# Fitting a minibinder to dihydrodipicolinate reductase

The surface this binder covers on dihydrodipicolinate reductase from Alphaproteobacteria is mostly hydrophobic: a patch of strands bordered by loops rich in methionine and leucine, with arginines around the rim. The binder is a 70-residue helical miniprotein. All structures and binding effects here are computed, not measured.

Target sequence: MTRFPWLLLFLFSAIWLGGGSTSSVAAQILTPQQISQQIVGRKLTASRMGMRVDMTYEPDGTVSMTSLLMSGSGSWSYSANGICMMMTSGPRRGKTCVTFEPLGQGRYVNSEGITLTVRE

Starting binder: EEEEELDRGLTDEEAWRIAYRMLYDMMGGPPEEFDPTYEDVKRKSPPSPEQKREIRRLARIARRLARAAQ

Folding the sequences together gives this model.
Amino acid sequence: MTRFPWLLLFLFSAIWLGGGSTSSVAAQILTPQQISQQIVGRKLTASRMGMRVDMTYEPDGTVSMTSLLMSGSGSWSYSANGICMMMTSGPRRGKTCVTFEPLGQGRYVNSEGITLTVRE
Amino acid sequence: EEEEELDRGLTDEEAWRIAYRMLYDMMGGPPEEFDPTYEDVKRKSPPSPEQKREIRRLARIARRLARAAQ
Repeated sequence: MTRFPWLLLFLFSAIWLGGGSTSSVAAQILTPQQISQQIVGRKLTASRMGMRVDMTYEPDGTVSMTSLLMSGSGSWSYSANGICMMMTSGPRRGKTCVTFEPLGQGRYVNSEGITLTVRE
Repeated sequence: EEEEELDRGLTDEEAWRIAYRMLYDMMGGPPEEFDPTYEDVKRKSPPSPEQKREIRRLARIARRLARAAQ
């Protein structure tokens, strides 16, 4: 009877272990390896709210963006779970980092809510 | 129809400013300064007929979104 609290700790431990696997893993964010295989080097159309911008993350670390009305360029690198880019020409300045979630059929959505479609 | 209503009273300069702001917001987020001006772009590189249609298309989208936000 005097050791009853210690026995309850074992029971709680078993419950705690069983609870650790309840989260549904929606691991839908691309890894850097998947990005290198599915995004880098591909001709992409980025779209949001009816705007369309053609872009490419080149394997040499350059990035380009082109629309009918304007264009921009810069550099990019991998982050832990995405791509960071630095535009050096065009409207955007500074570093921007995004993740990618696949939608299937060569389509993706990034963490800024921009849809990317592979054209090639 | 709806496209005609969205175009009503929209000058080429107004449509240009709306369309370029939308693209700046998408490609770079809100820029600290809006550059270039309409007159500078028009003088250096007048828009083609295709570019004029795209400018109007984007401006209509922005007006539709603004009305929906009211």

The binder's second helix lays L23, M26 and M27 across the patch, while its fourth helix meets the target loops around G50 and L68. This design begins as the current lead, and every edit names a binder residue.

## Y24->R, Q51->A and I55->V

Once these edits are introduced, the predicted interaction weakens. Binder Y24 rests on target M70 and P91, and binder Q51 hydrogen-bonds to the backbone of target L68; their replacements only graze the surface. V55 still touches target L69, but binder Y20 and E54 let go of it, suggesting a looser hold on that loop.

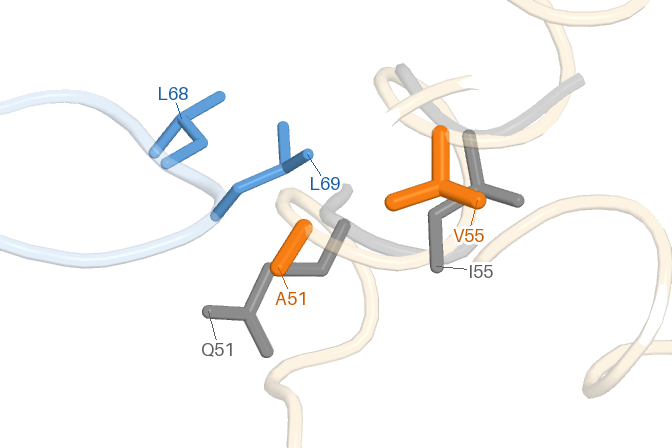
Q51->A and I55->V beside target L68 and L69, with old side chains gray, new ones orange and target residues blue. Each close-up shows one of several predicted models, with close polar atoms joined by dashes; the text counts only contacts that most of the models share.

## M27->F, G28->S and R57->H

If the binder takes on this set, its engagement is expected to suffer. F27 keeps most of methionine's packing but gives up target P91 and the backbone hydrogen bond to target R92. S28 keeps its own bond to that arginine, whereas H57 loses the one to the backbone of target G50. The missing bonds may account for the decline.

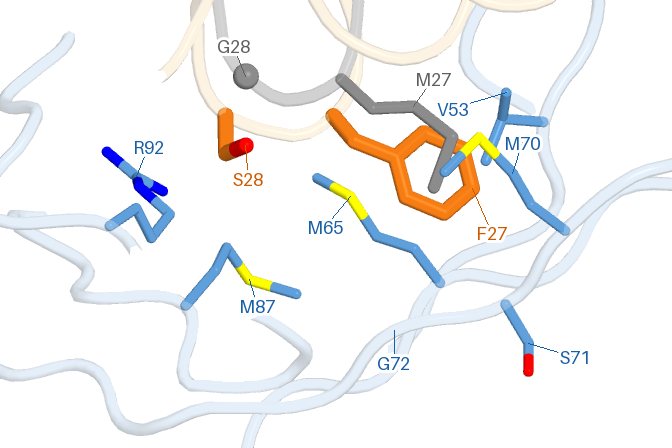
M27->F and G28->S near target V53, M65, M70 and R92.

## L23->I, D25->S and L58->F

In predicted binding, these edits make the binder far inferior to the current lead. I23 keeps leucine's partners, S25 stays marginal, and F58 adds target G50 to its contact with M51. The contacts do not explain so large a drop.

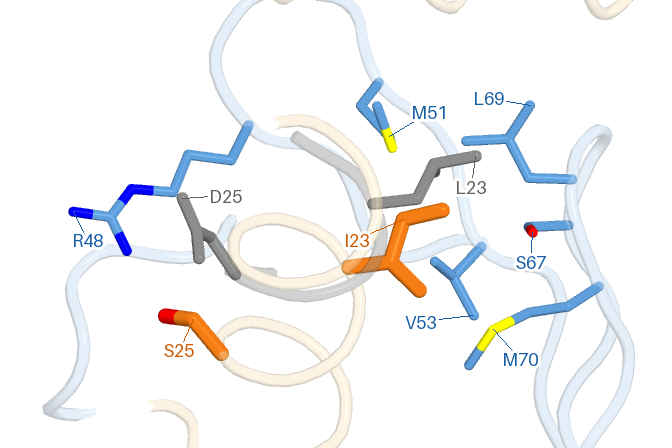
L23->I and D25->S with target R48, M51, S67, L69 and M70.

## Y20->V and L58->M

With this pair engineered in, the target is expected to find the binder a looser partner. V20 still touches target M70, but loses tyrosine's packing and backbone hydrogen bond at target L69. M58 meets target M51 as leucine does, so the shorter reach at binder position 20 is a plausible, unisolated cause.

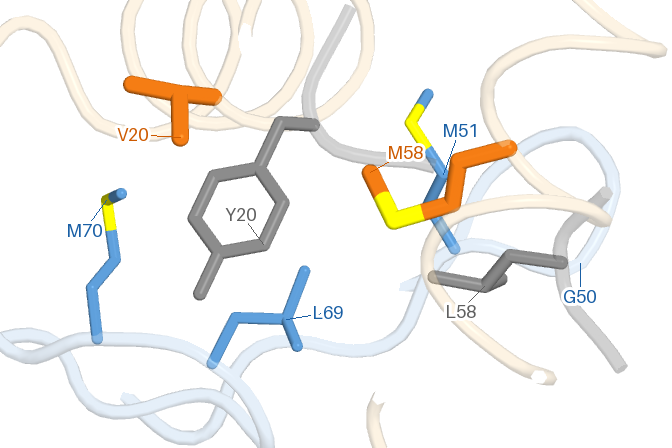
L58->M and Y20->V with target G50, M51, L69 and M70.

## L23->W, M26->N and I61->A

Introducing these edits lowers predicted affinity. Binder M26 spreads over target strand residues including A46, V53 and I114, which polar N26 abandons while gaining a backbone hydrogen bond to target R48. Bulky W23 reaches target V53 and P91, A61 leaves target G50, and the binder shifts. Poorer coverage of the strands probably contributes.

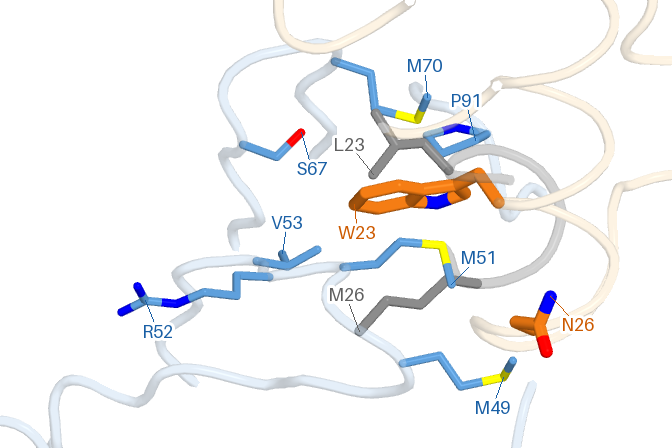
L23->W and M26->N among target M49, M51, V53, M70 and P91.

## L23->A, E54->M and L65->N

All told, this variant is predicted to bind more weakly. A23 and M54 both lose target L69, while N65 remains peripheral. The binder settles differently, without the hydrogen bonds from its G28 to target R92 and its R57 to target G50. New packing around target M49 apparently fails to compensate.

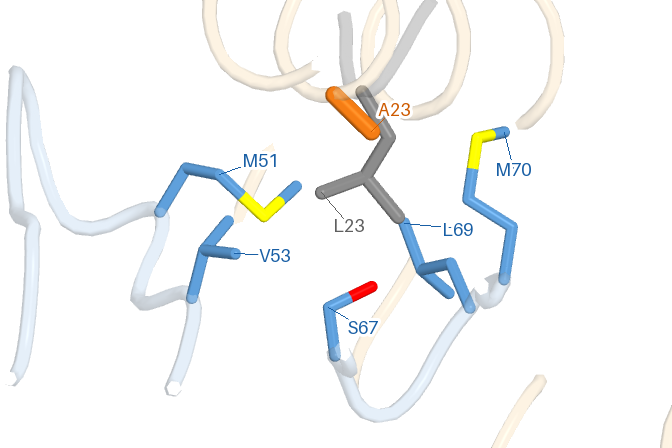
L23->A with target M51, S67, L69 and M70.

## Y20->W, M27->L and I55->L

With these edits in place, the modelled interaction weakens. W20 trades target L69 and its hydrogen bond for target G90 and P91. Branched L27 loses target V53, M70 and S71, while L55 retains target L69. The binder shifts, perhaps because the new shapes fit the original arrangement poorly.

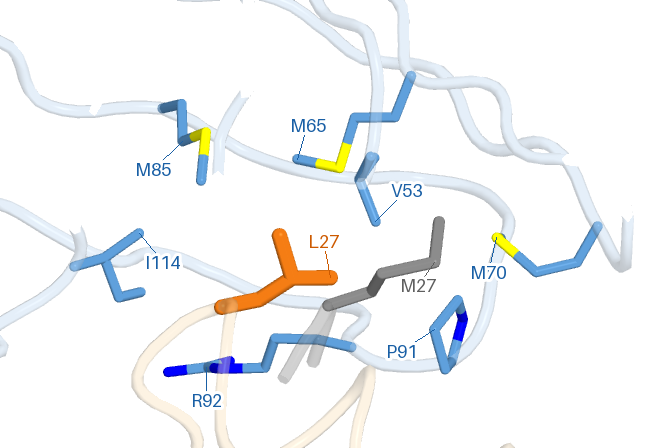
M27->L with target V53, M65, M70, P91 and R92.

## Y20->V, Y24->M and E54->I

If the binder adopts these edits, its predicted engagement is severely impaired. They replace both tyrosines lying on target M70 and the glutamate against target L68 and L69. No reliable bound arrangement emerges, so the new contacts are unknown.

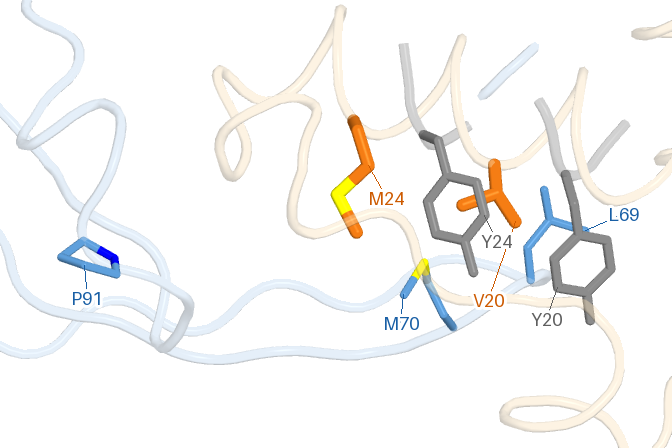
Y20->V and Y24->M with target L69, M70 and P91.

## L23->A and M27->Q

For predicted binding, this pair leaves the binder roughly on par with the current lead, and it is not carried forward. Small A23 still touches target M51, L69 and M70. Q27, unbranched like methionine, retains target V53, M65 and M70, which may be enough despite the lost bond to target R92.

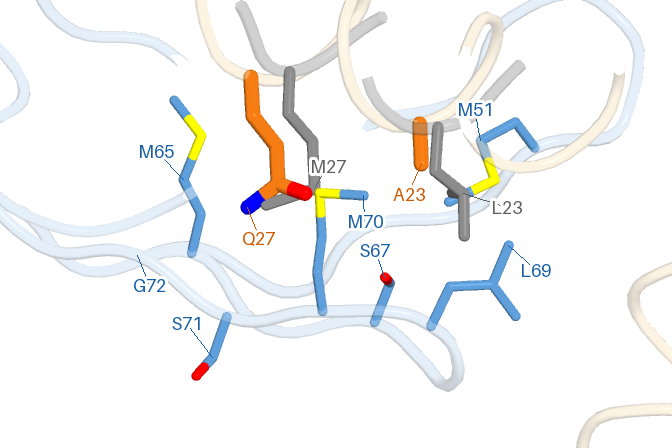
M27->Q and L23->A with target M51, M65, L69 and M70.

## D25->R, M27->F and E54->L

Built with these edits, the binder is expected to be a much looser partner. The original residues lie near target R48, M65 and L68, respectively, but the variant cannot be placed with confidence. Repulsion between binder R25 and target R48 is only a possibility.

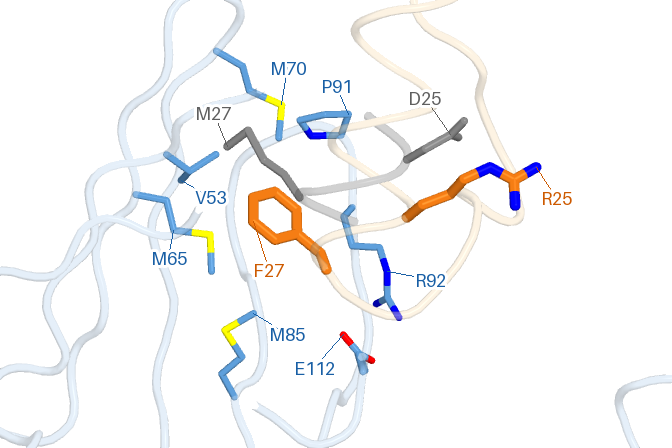
M27->F and D25->R with target V53, M65, M70, R92 and E112.

## L23->Q, M26->E and Q51->V

Making these edits reduces computed affinity. Q23 hydrogen-bonds to target S67 and the L69 backbone, and E26 forms a salt bridge with target R48. However, E26 surrenders most of methionine's strand packing, and V51 loses the bond to the target L68 backbone. The new polar contacts seem not to repay those losses.

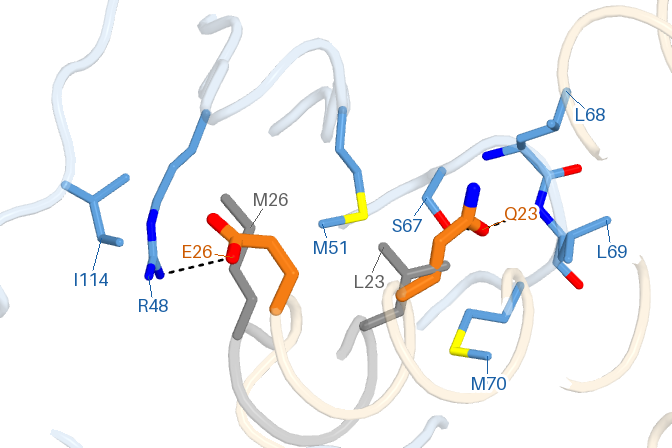
L23->Q and M26->E with target R48, M51, S67 and L69.

## Y20->L, L23->K and P31->L

Overall, this variant binds far more weakly in the prediction. L20 and K23 both lose target L69, the lysine bonding to the backbone of target R52 instead, and the binder moves. L31 makes no lasting contact. A positive charge in a greasy, arginine-rimmed site could be costly.

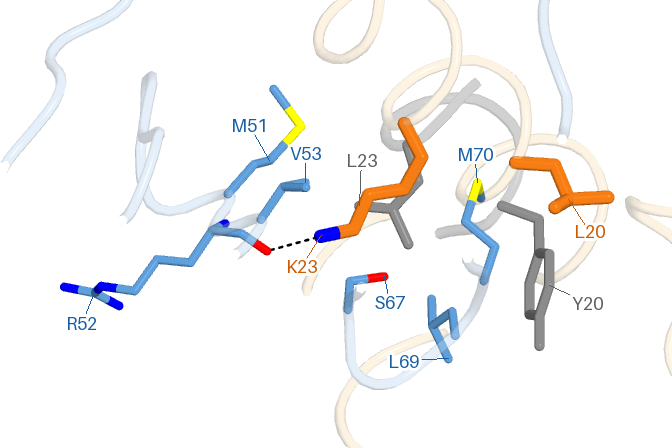
L23->K and Y20->L with target M51, R52, L69 and M70.

## Y24->A, E54->D and L58->K

Once this set is introduced, the predicted interaction weakens sharply. It removes the ring on target M70 and P91, shortens the side chain on target L68 and L69, and puts a charge where leucine meets target M51. Lost packing is a reasonable guess, but there is no trustworthy complex to check.

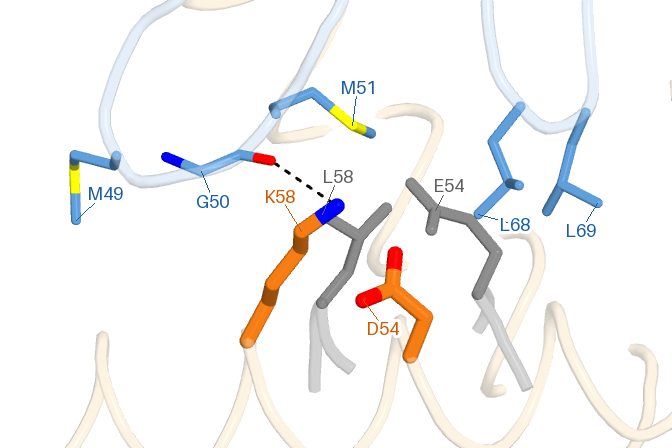
L58->K and E54->D with target G50, M51, L68 and L69.

## L23->I and M26->Y

Should the binder take on this pair, its engagement is predicted to decline. I23 loses target S67, and Y26 loses target A46, S47 and V53. Binder M27 also parts from target V53 and M70, so these stiffer side chains may keep the helix from seating well.

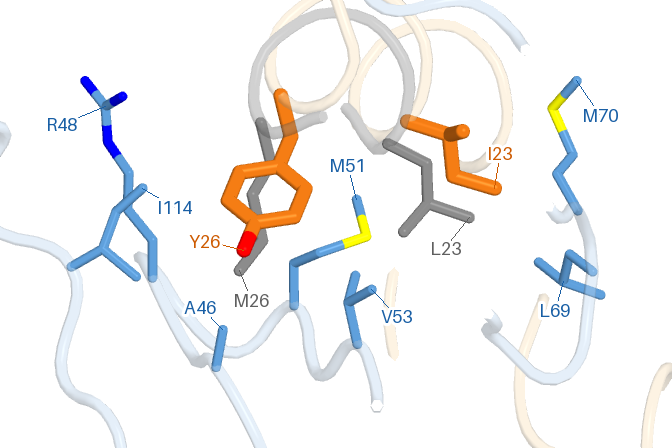
M26->Y and L23->I with target A46, R48, M51, V53 and I114.

## L23->A, T37->D and V41->F

In terms of predicted binding, these edits make the binder superior to the current lead, and all are carried forward. F41 reaches target L69 from the third helix, where valine makes no steady contact. A23 keeps target M51, L69 and M70, and D37 has no steady partner. Binder P30 gains target R93, although binder Y20 and G28 lose their hydrogen bonds. Since earlier A23 variants bring no gain, the new ring is an attractive explanation, but it is never tested alone.

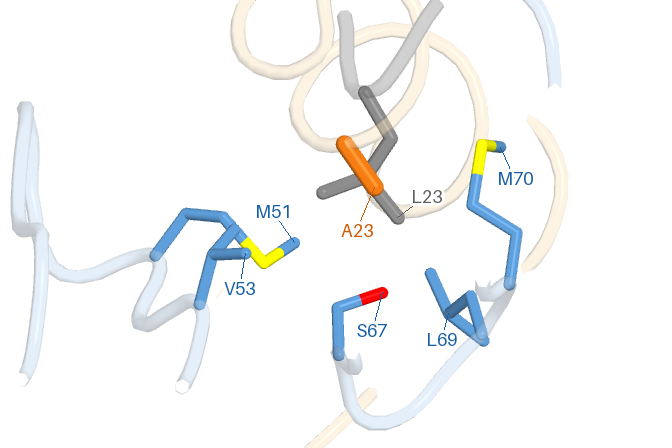
L23->A beside target M51, L69 and M70.

## A23->D, D25->E and M26->L

With these edits engineered in, the target is predicted to find the binder a tighter partner, making this the current lead. D23 hydrogen-bonds to target S67 and the L69 backbone while still touching target M51 and M70. L26 covers the target strands at S47, M51, R52, V53 and I114, and E25 has no steady contact. The earlier Q23 makes similar bonds alongside a charged E26, so such bonds may pay off only when neighbouring packing survives.

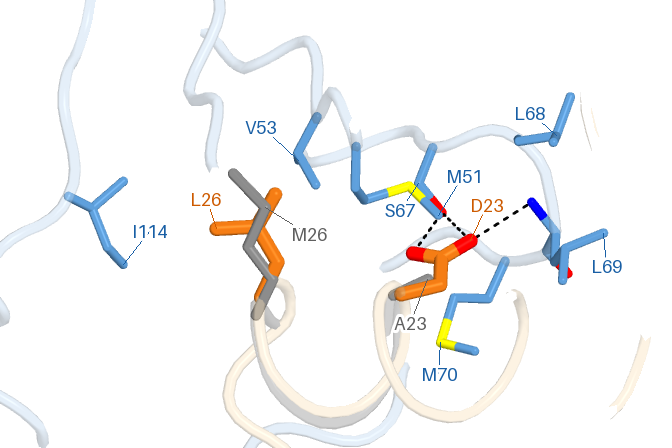
M26->L and A23->D with target M51, V53, S67, L69 and I114.

## W16->Q and P36->K

Introducing this pair raises predicted affinity, and both edits join the current lead. Neither new residue holds the target, and tryptophan's contact with target L69 disappears. The benefit may be indirect: binder D37 takes over the salt bridge to target R93 from binder E33, which now rests against that arginine, and binder L26 gains target A46.

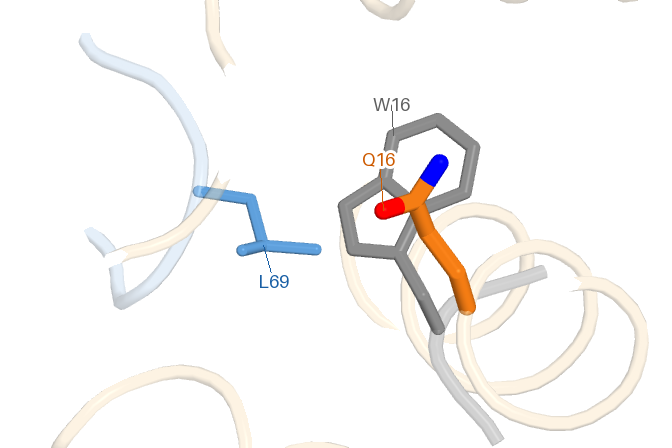
W16->Q with target L69.

## E33->R, E54->I and L65->I

All told, this variant is computed to bind far more weakly. I54 and I65 keep their predecessors' contacts with target L68 and M49, but R33 puts a positive charge beside target R93. Repulsion is the visible suspect, although every other variant that replaces binder E54 also loses ground.

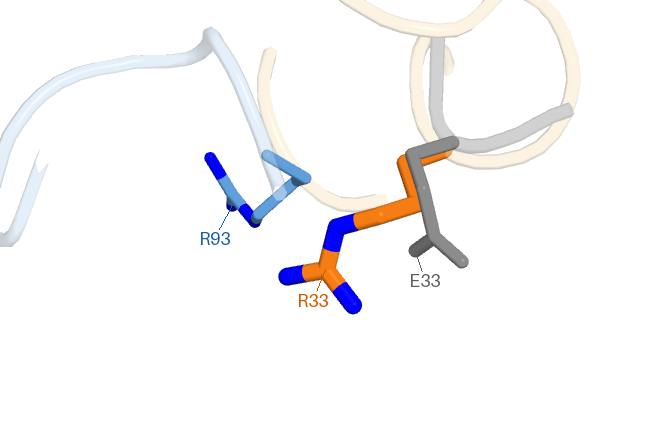
E33->R with target R93.

## The resulting design

The best design overall is the W16->Q and P36->K variant, predicted to bind far better than the start. It also carries L23->D, D25->E, M26->L, T37->D and V41->F. In its confidently modelled interface, binder E25 forms a salt bridge with target R48.

Final binder: EEEEELDRGLTDEEAQRIAYRMDYELMGGPPEEFDKDYEDFKRKSPPSPEQKREIRRLARIARRLARAAQ

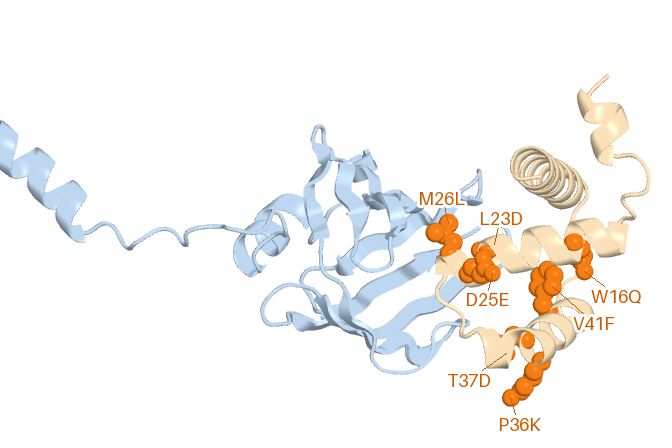
The whole final complex, with the target pale blue, the binder pale orange and side chains that differ from the start as orange spheres.

## What this target wants

The predictions favor leucine or methionine at binder position 26 and methionine at 27, covering the target strands around V53 and M65. At binder position 23 they favor a short side chain, either alanine or an aspartate that can hydrogen-bond to target S67 and the L69 backbone. They also favor surrounding the target's L68 to M70 loop with binder Y20, F41, Q51 and E54, keeping binder Y24 on target P91 and binder L58 on target M51, and offering acidic residues to target R48 and R93.

They disfavor aromatics or lysine at binder position 23, aromatics at 26 or 27, polar residues at 26, replacing Y20, Y24 or E54, and positive charges facing the target's arginines. Because the edits all come in groups, these preferences are inferences from combinations.